Engineer: The target is a bacterial YprB ribonuclease H-like domain-containing protein.

Target sequence: MITPYSRELMLGIPQGTLIDLETTGLDADHDEIVLFGYIQGNRLEIICRSSQEEAPFIVQLAEIVQTLPKPFYAYNLSFEKGFLQSKGIDIEGIDLFQPWKEKAEALYLKWPKLDELFSHAEHYFNEPVVSGRDVPLLWQRFLHTEDDSYLQQIIRHNESDLLRELYLLVYYRDSYK

Starting binder: GKNLTPEERELAHDDVAFQVLYRFATLSSDGKIITEELFDEMIEMVDEFLDEHDADDPEAVEALLDAVEAHIKRRLA

In silico complex, binder last:
Amino acid sequence: MITPYSRELMLGIPQGTLIDLETTGLDADHDEIVLFGYIQGNRLEIICRSSQEEAPFIVQLAEIVQTLPKPFYAYNLSFEKGFLQSKGIDIEGIDLFQPWKEKAEALYLKWPKLDELFSHAEHYFNEPVVSGRDVPLLWQRFLHTEDDSYLQQIIRHNESDLLRELYLLVYYRDSYK
Amino acid sequence: GKNLTPEERELAHDDVAFQVLYRFATLSSDGKIITEELFDEMIEMVDEFLDEHDADDPEAVEALLDAVEAHIKRRLA
């Protein structure tokens, strides 16, 4: 079962699709996909599981991914690519993190942290934005309680990450040609 | 502003600029879309803000966000 969430944005992308996954862990071979978020044009869309069964969600996810405009963009793309590939969904894309890794190495600086750019996201949601490390626990709490508030926290985290990706792509667009 | 290294200034700029983006990405579009030129103007306002203000000053940041919103409204009117 899937609970959709969508918004229209005042800022969008001219081509391609920004994507982000939430999962039950970091291991594509053993962990599952809980949620898939994307920005296409000026629309932010998030689809999430609302049941313990992953398989029906993967069927719908495959259909959505097939229709989305290319290229795909993700922060640490290998994570999304690995998880999707483990479910039979192949994608190609551009890693939003790669130019920052190269820049930091060239300048002998710390690697940019995406979470630092979201330090103020709470001001706009009027609630805390959880860390991605919290997602597996929140998912289990949702499954045990059926309390949508846990699912909403995962959705908010995913939305926050998509907006971070939007900033990177729009502001640093020449880095991703 | 503070005596920031180039890296520190870039991170502070990104932090404030994300607050600008977040403010407007989460508002209703009302059929209006921020162009690349308008976005670049907004980013320049953030850069000018950091010459005189601290990114850690929430009242100053909120005033910047209000100023950016007013600028966008004039440009999209």

Analyst: Every structure and outcome here comes from computational prediction, with no binding measurements behind it.

Engineer: The first step is D15L, in the binder's first helix, where Asp15 hydrogen-bonds to target His120. What happens?

Analyst: It comes out behind in the prediction, so the starting design remains the template, the best design so far. No reliable binding pose emerges. Leucine may give up the hydrogen bond without supplying enough in return.

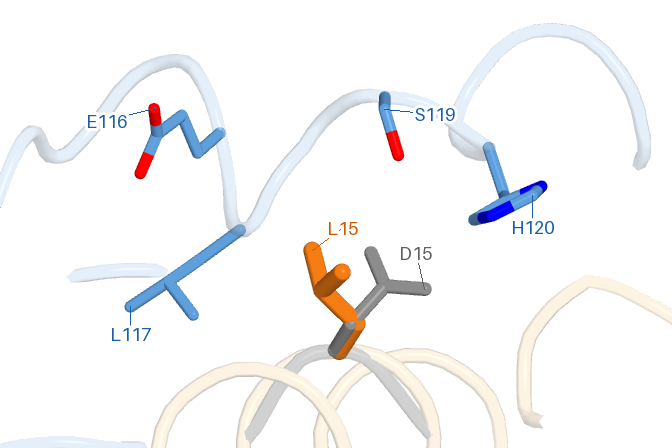
D15L overlaid on the earlier pose near target Glu116, Leu117, Ser119 and His120, with the old side chain gray, the new one orange and target residues blue. Here and below, any dashes link polar atoms that lie close in one sampled model; the discussion ignores those that don't recur across predictions.

Engineer: And K32V? This loop lysine only grazes target Met10.

Analyst: The change is predicted to destabilize the complex and is dropped. The binder's placement becomes uncertain, which so faint a contact doesn't explain.

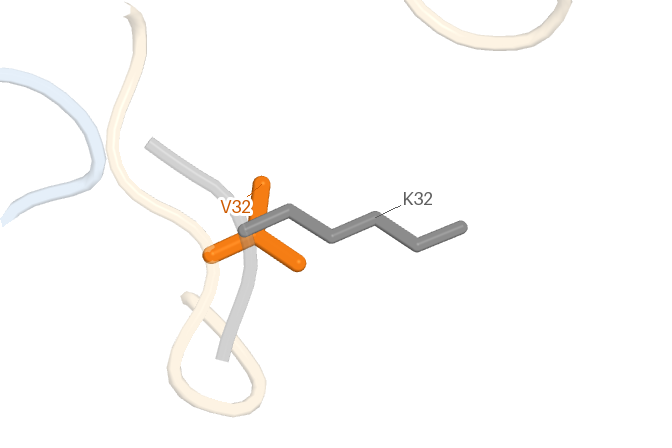
K32V, with no target residue near enough to show.

Engineer: Next is D14N+E36Q. Asp14, in the first helix, hydrogen-bonds to target Tyr167 and Tyr172. Glu36, in the second, forms a salt bridge with target Arg173.

Analyst: The pair comes out ahead in the prediction and becomes the template. Asn14 keeps those hydrogen bonds and adds packing against target Phe118 and Tyr172, while Gln36 rests on Arg173 without the salt bridge. A neutral amide may suit the aromatic surroundings of position 14 better than a charge, but neither change can be credited alone.

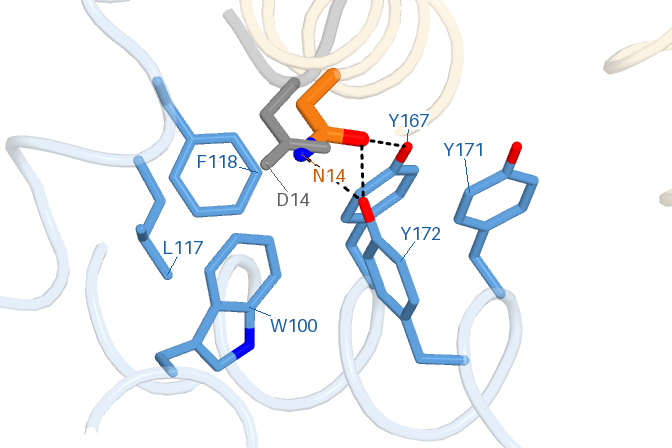
D14N among target Trp100, Leu117, Phe118, Tyr167, Tyr171 and Tyr172.

Engineer: What about F18R? From the first helix, Phe18 contacts target Phe118, Ala121, Phe125, Leu163 and Arg164.

Analyst: It is predicted to destabilize the complex severely, and the template stands. There is no dependable pose, probably because burying a charge in this largely nonpolar patch, beside another arginine, is costly.

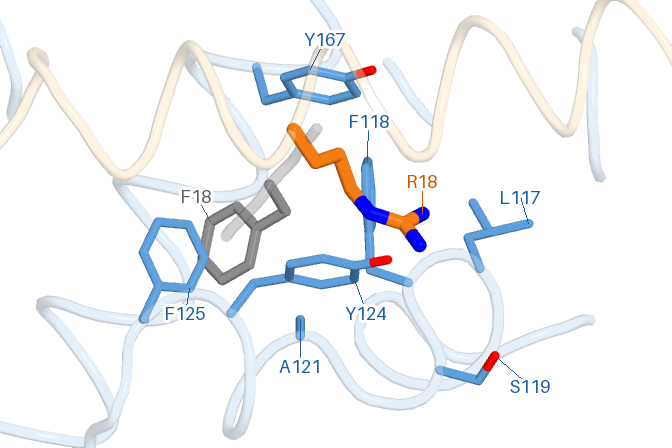
F18R with target Phe118, Ala121, Tyr124, Phe125 and Tyr167.

Engineer: Then D15Y. In this template, Asp15 lies against target Ser119 and His120 and hydrogen-bonds to the backbone of His120 and Ala121.

Analyst: Tyrosine is predicted to stabilize the complex and is carried forward. It rests against target His120 and Phe125, and binder Gln19 also reaches Phe125. The broad ring plausibly covers enough surface to repay the lost hydrogen bonds.

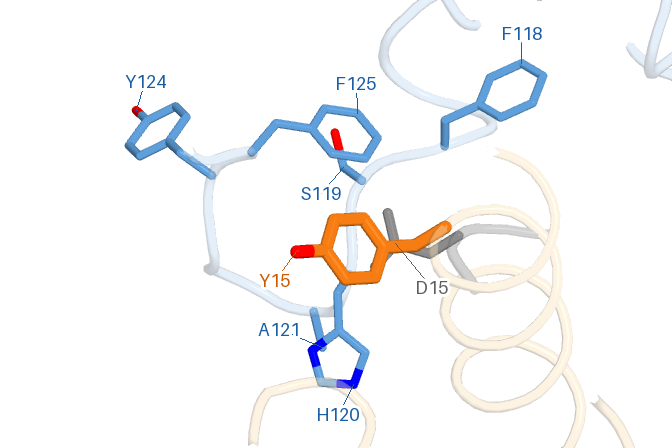
D15Y beside target Ser119, His120, Ala121, Tyr124 and Phe125.

Engineer: How does A17G fare? Ala17, also in the first helix, sits against target Tyr167.

Analyst: It comes out far ahead in the prediction and joins the template. Gly17 hardly touches Tyr167, while binder Glu7 gains contact with target Leu107. Glycine usually weakens a helix, but removing the methyl group may let this one settle more comfortably against the target.

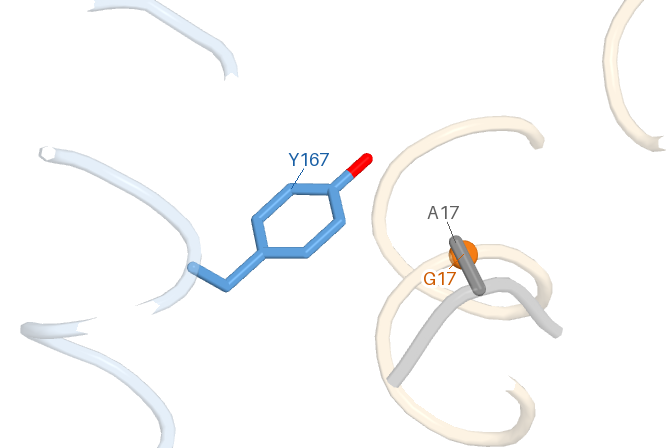
A17G next to target Tyr167.

Engineer: Now Y15L. At this point, the binder's Tyr15 leans on target Phe118.

Analyst: The variant falls far behind in the prediction, so tyrosine stays. Leu15 merely brushes target Ser119, and binder Asn14 loses a hydrogen bond to the backbone of target Leu117. Hydrophobicity alone seems insufficient without the ring's reach and shape.

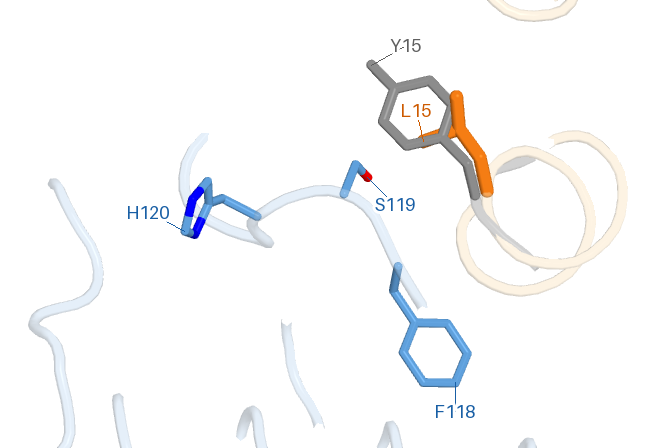
Y15L near target Phe118, Ser119 and His120.

Engineer: What does G17Y do, where the glycine just skims target Tyr167?

Analyst: It is predicted to destabilize the complex greatly, and glycine is retained. No convincing pose is found. With glycine ahead of both alanine and tyrosine, the likely explanation is a lack of room.

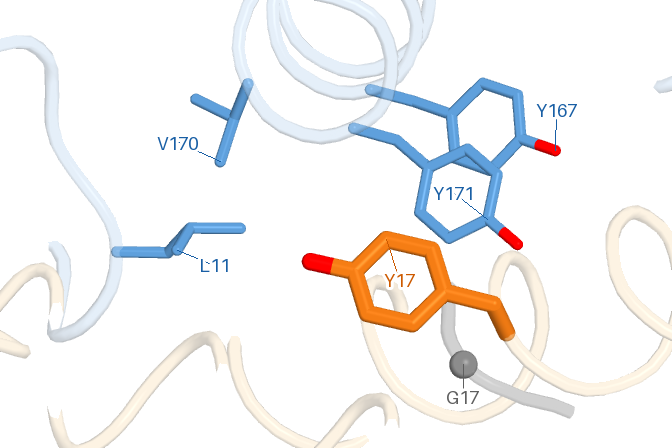
G17Y with target Leu11, Tyr167, Val170 and Tyr171.

Engineer: In the second helix, Phe39 nestles against target Leu11, Val170 and Tyr171. What about F39S?

Analyst: That comes out far behind in the prediction and is set aside. Ser39 makes only glancing contact with target Leu11 and Val170, presumably leaving this hydrophobic patch poorly covered.

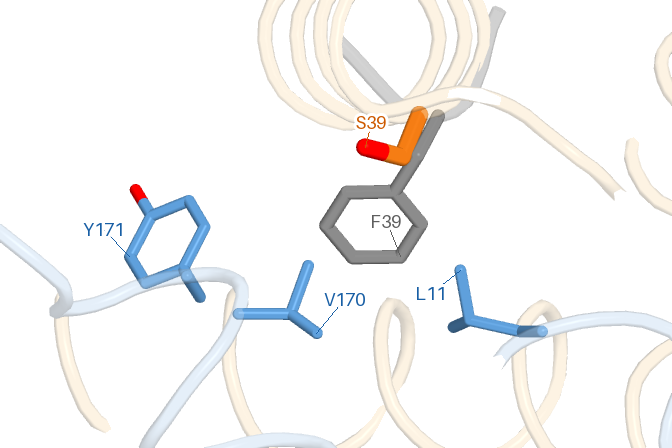
F39S facing target Leu11, Val170 and Tyr171.

Engineer: The next step is F18Q+I33M. Phe18 now contacts target Phe118, Leu163 and Arg164, while Ile33, in the binder's loop, lightly touches target Met10 and Asn42.

Analyst: Together they are predicted to destabilize the complex sharply, and neither is kept. Met33 sits more firmly on Met10 and Asn42, but Gln18 scarcely reaches target Arg164 and Tyr167. Losing the ring is the likelier cause, given F18R, though this step doesn't separate the changes.

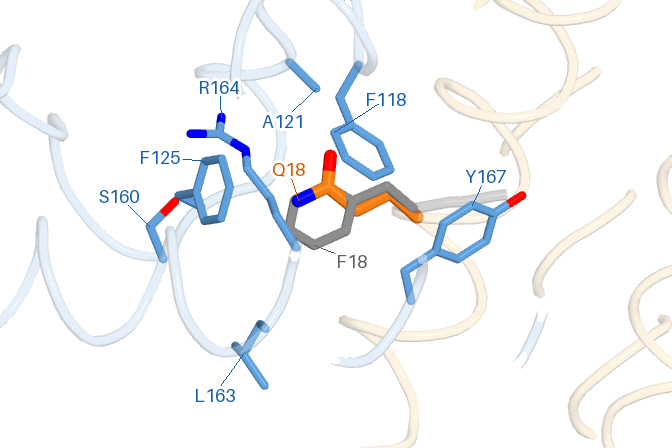
F18Q among target Phe118, Phe125, Leu163, Arg164 and Tyr167.

Engineer: And Y15P, replacing the ring that lies on target Phe118?

Analyst: Proline lands far behind in the prediction, leaving the template as it is. The binder shifts, with Pro15 against target His120 and Tyr124. Proline lacks a backbone amide hydrogen and may distort the helix, besides removing the aromatic surface.

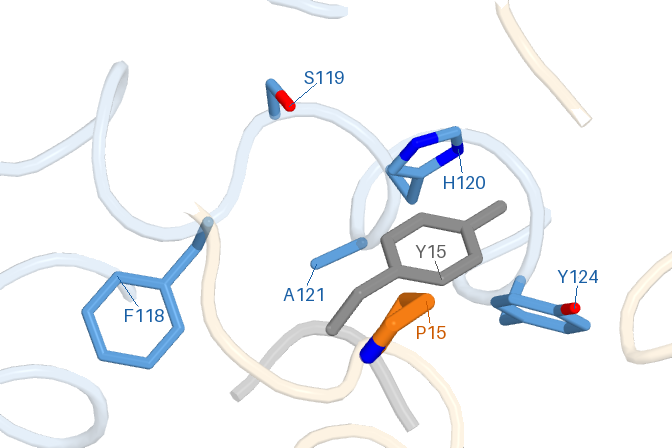
Y15P beside target Phe118, Ser119, His120, Ala121 and Tyr124.

Engineer: How about F39Y, at the phenylalanine covering target Leu11, Val170 and Tyr171?

Analyst: It is predicted to destabilize the complex strongly, so Phe39 remains. Tyr39 touches the same residues, so its contacts don't explain the result. Perhaps its hydroxyl is costly to bury. Serine and tyrosine both bring polarity to a site that seems to prefer none.

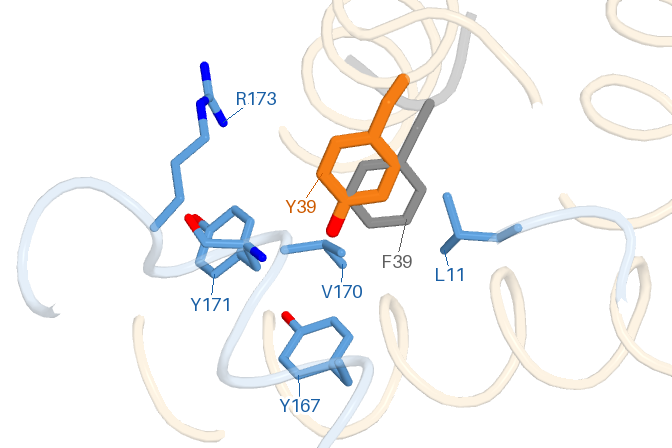
F39Y with target Leu11, Tyr167, Val170, Tyr171 and Arg173.

Engineer: Next comes E8I+H13V, both in the first helix. Glu8 grazes target Phe125, while His13 hydrogen-bonds to target Tyr167 and rests on Tyr171.

Analyst: This pair comes out far behind in the prediction and is dropped. Ile8 only brushes target Leu107. Val13 still meets Tyr171 but loses the hydrogen bond. That loss may matter, as may putting two beta-branched residues in a helix, but their effects can't be separated.

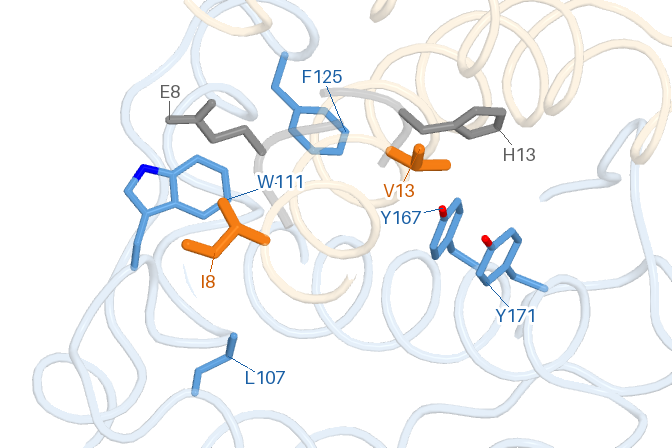
E8I+H13V with target Leu107, Trp111, Phe125, Tyr167 and Tyr171.

Engineer: What happens with I43M? Ile43, in the second helix, lies against target Tyr171.

Analyst: Methionine is predicted to stabilize the complex and enters the template. It also contacts Tyr171, and its flexible chain may fit the ring better. Elsewhere, binder Tyr15 trades target Phe118 for Ala121, Tyr124 and a hydrogen bond to the His120 backbone, so the benefit may be partly indirect.

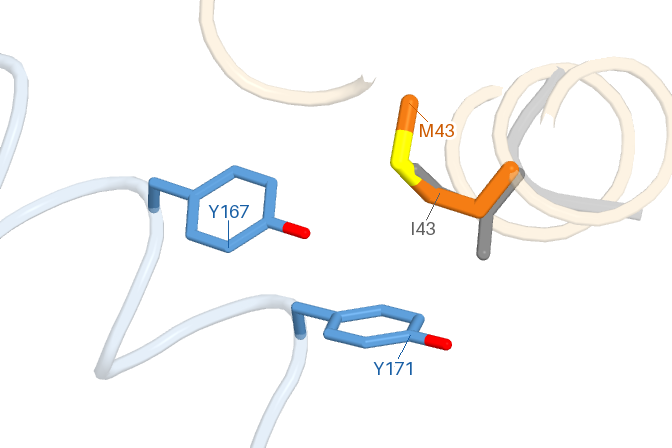
I43M next to target Tyr167 and Tyr171.

Engineer: And E7Q? Early in the first helix, Glu7 now has only a faint contact with target Leu107.

Analyst: It comes out about level in the prediction, and the template is unchanged. Gln7 settles against target Leu107 and Phe125, while binder Tyr15 returns to target Phe118. The charge at position 7 appears to matter little.

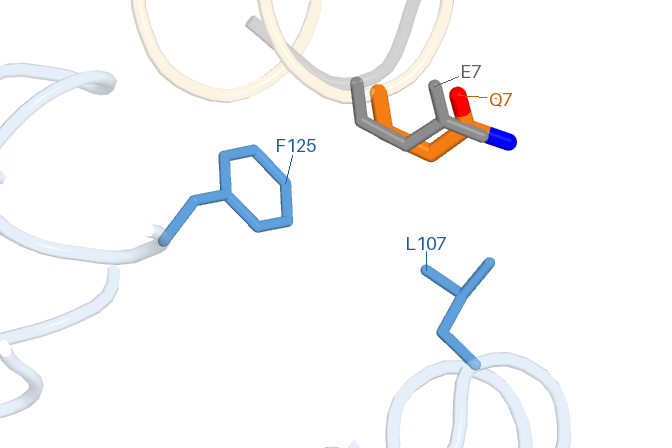
E7Q near target Leu107 and Phe125.

Engineer: What about L27M, where the loop's Leu27 just reaches target Met10?

Analyst: Predicted stability is essentially unchanged, so leucine stays. Met27 touches Met10 just as lightly, which suggests that neither side chain contributes much.

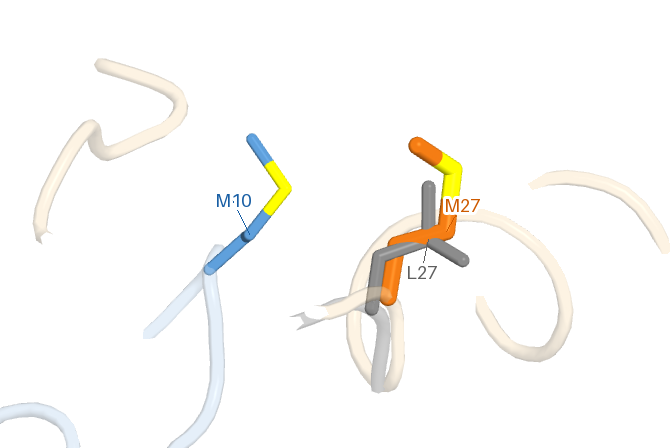
L27M beside target Met10.

Engineer: Which design is best overall?

Analyst: The one carrying D14N+D15Y+A17G+E36Q+I43M. It comes out far ahead of the start in the prediction, with a confidently modelled interface.

Its sequence is: GKNLTPEERELAHNYVGFQVLYRFATLSSDGKIITQELFDEMMEMVDEFLDEHDADDPEAVEALLDAVEAHIKRRLA

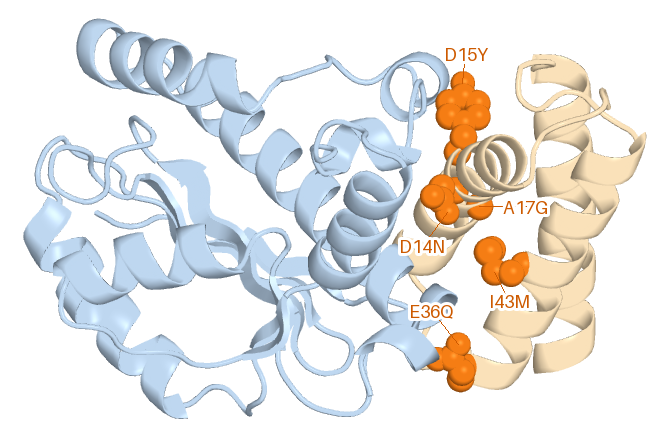
The whole final complex, with the target pale blue, the binder pale orange and side chains that differ from the start as orange spheres.

Engineer: So what does this target want from a binder?

Analyst: The predictions favor a first helix with aromatic rings at positions 15 and 18: tyrosine along target residues Ser119 to Tyr124, and phenylalanine against target Phe118, Phe125 and Leu163. They favor glycine at 17, facing target Tyr167. Binder His13 and Asn14 hydrogen-bond to the target's tyrosines, though the evidence for each comes from paired changes.

In the second helix, the predictions favor nonpolar side chains: phenylalanine at 39 over target Leu11, Val170 and Tyr171, and methionine at 43 against Tyr171. Binder Leu21, Tyr22 and Ile34 add packing, and Asp40 forms a salt bridge with target Arg173, but no step tests them.

Binder positions 7 and 27 tolerate the conservative changes tried. The predictions argue against valine at 32, leucine or proline at 15, bulk at 17, charged or polar replacements at 18, and a hydroxyl at 39.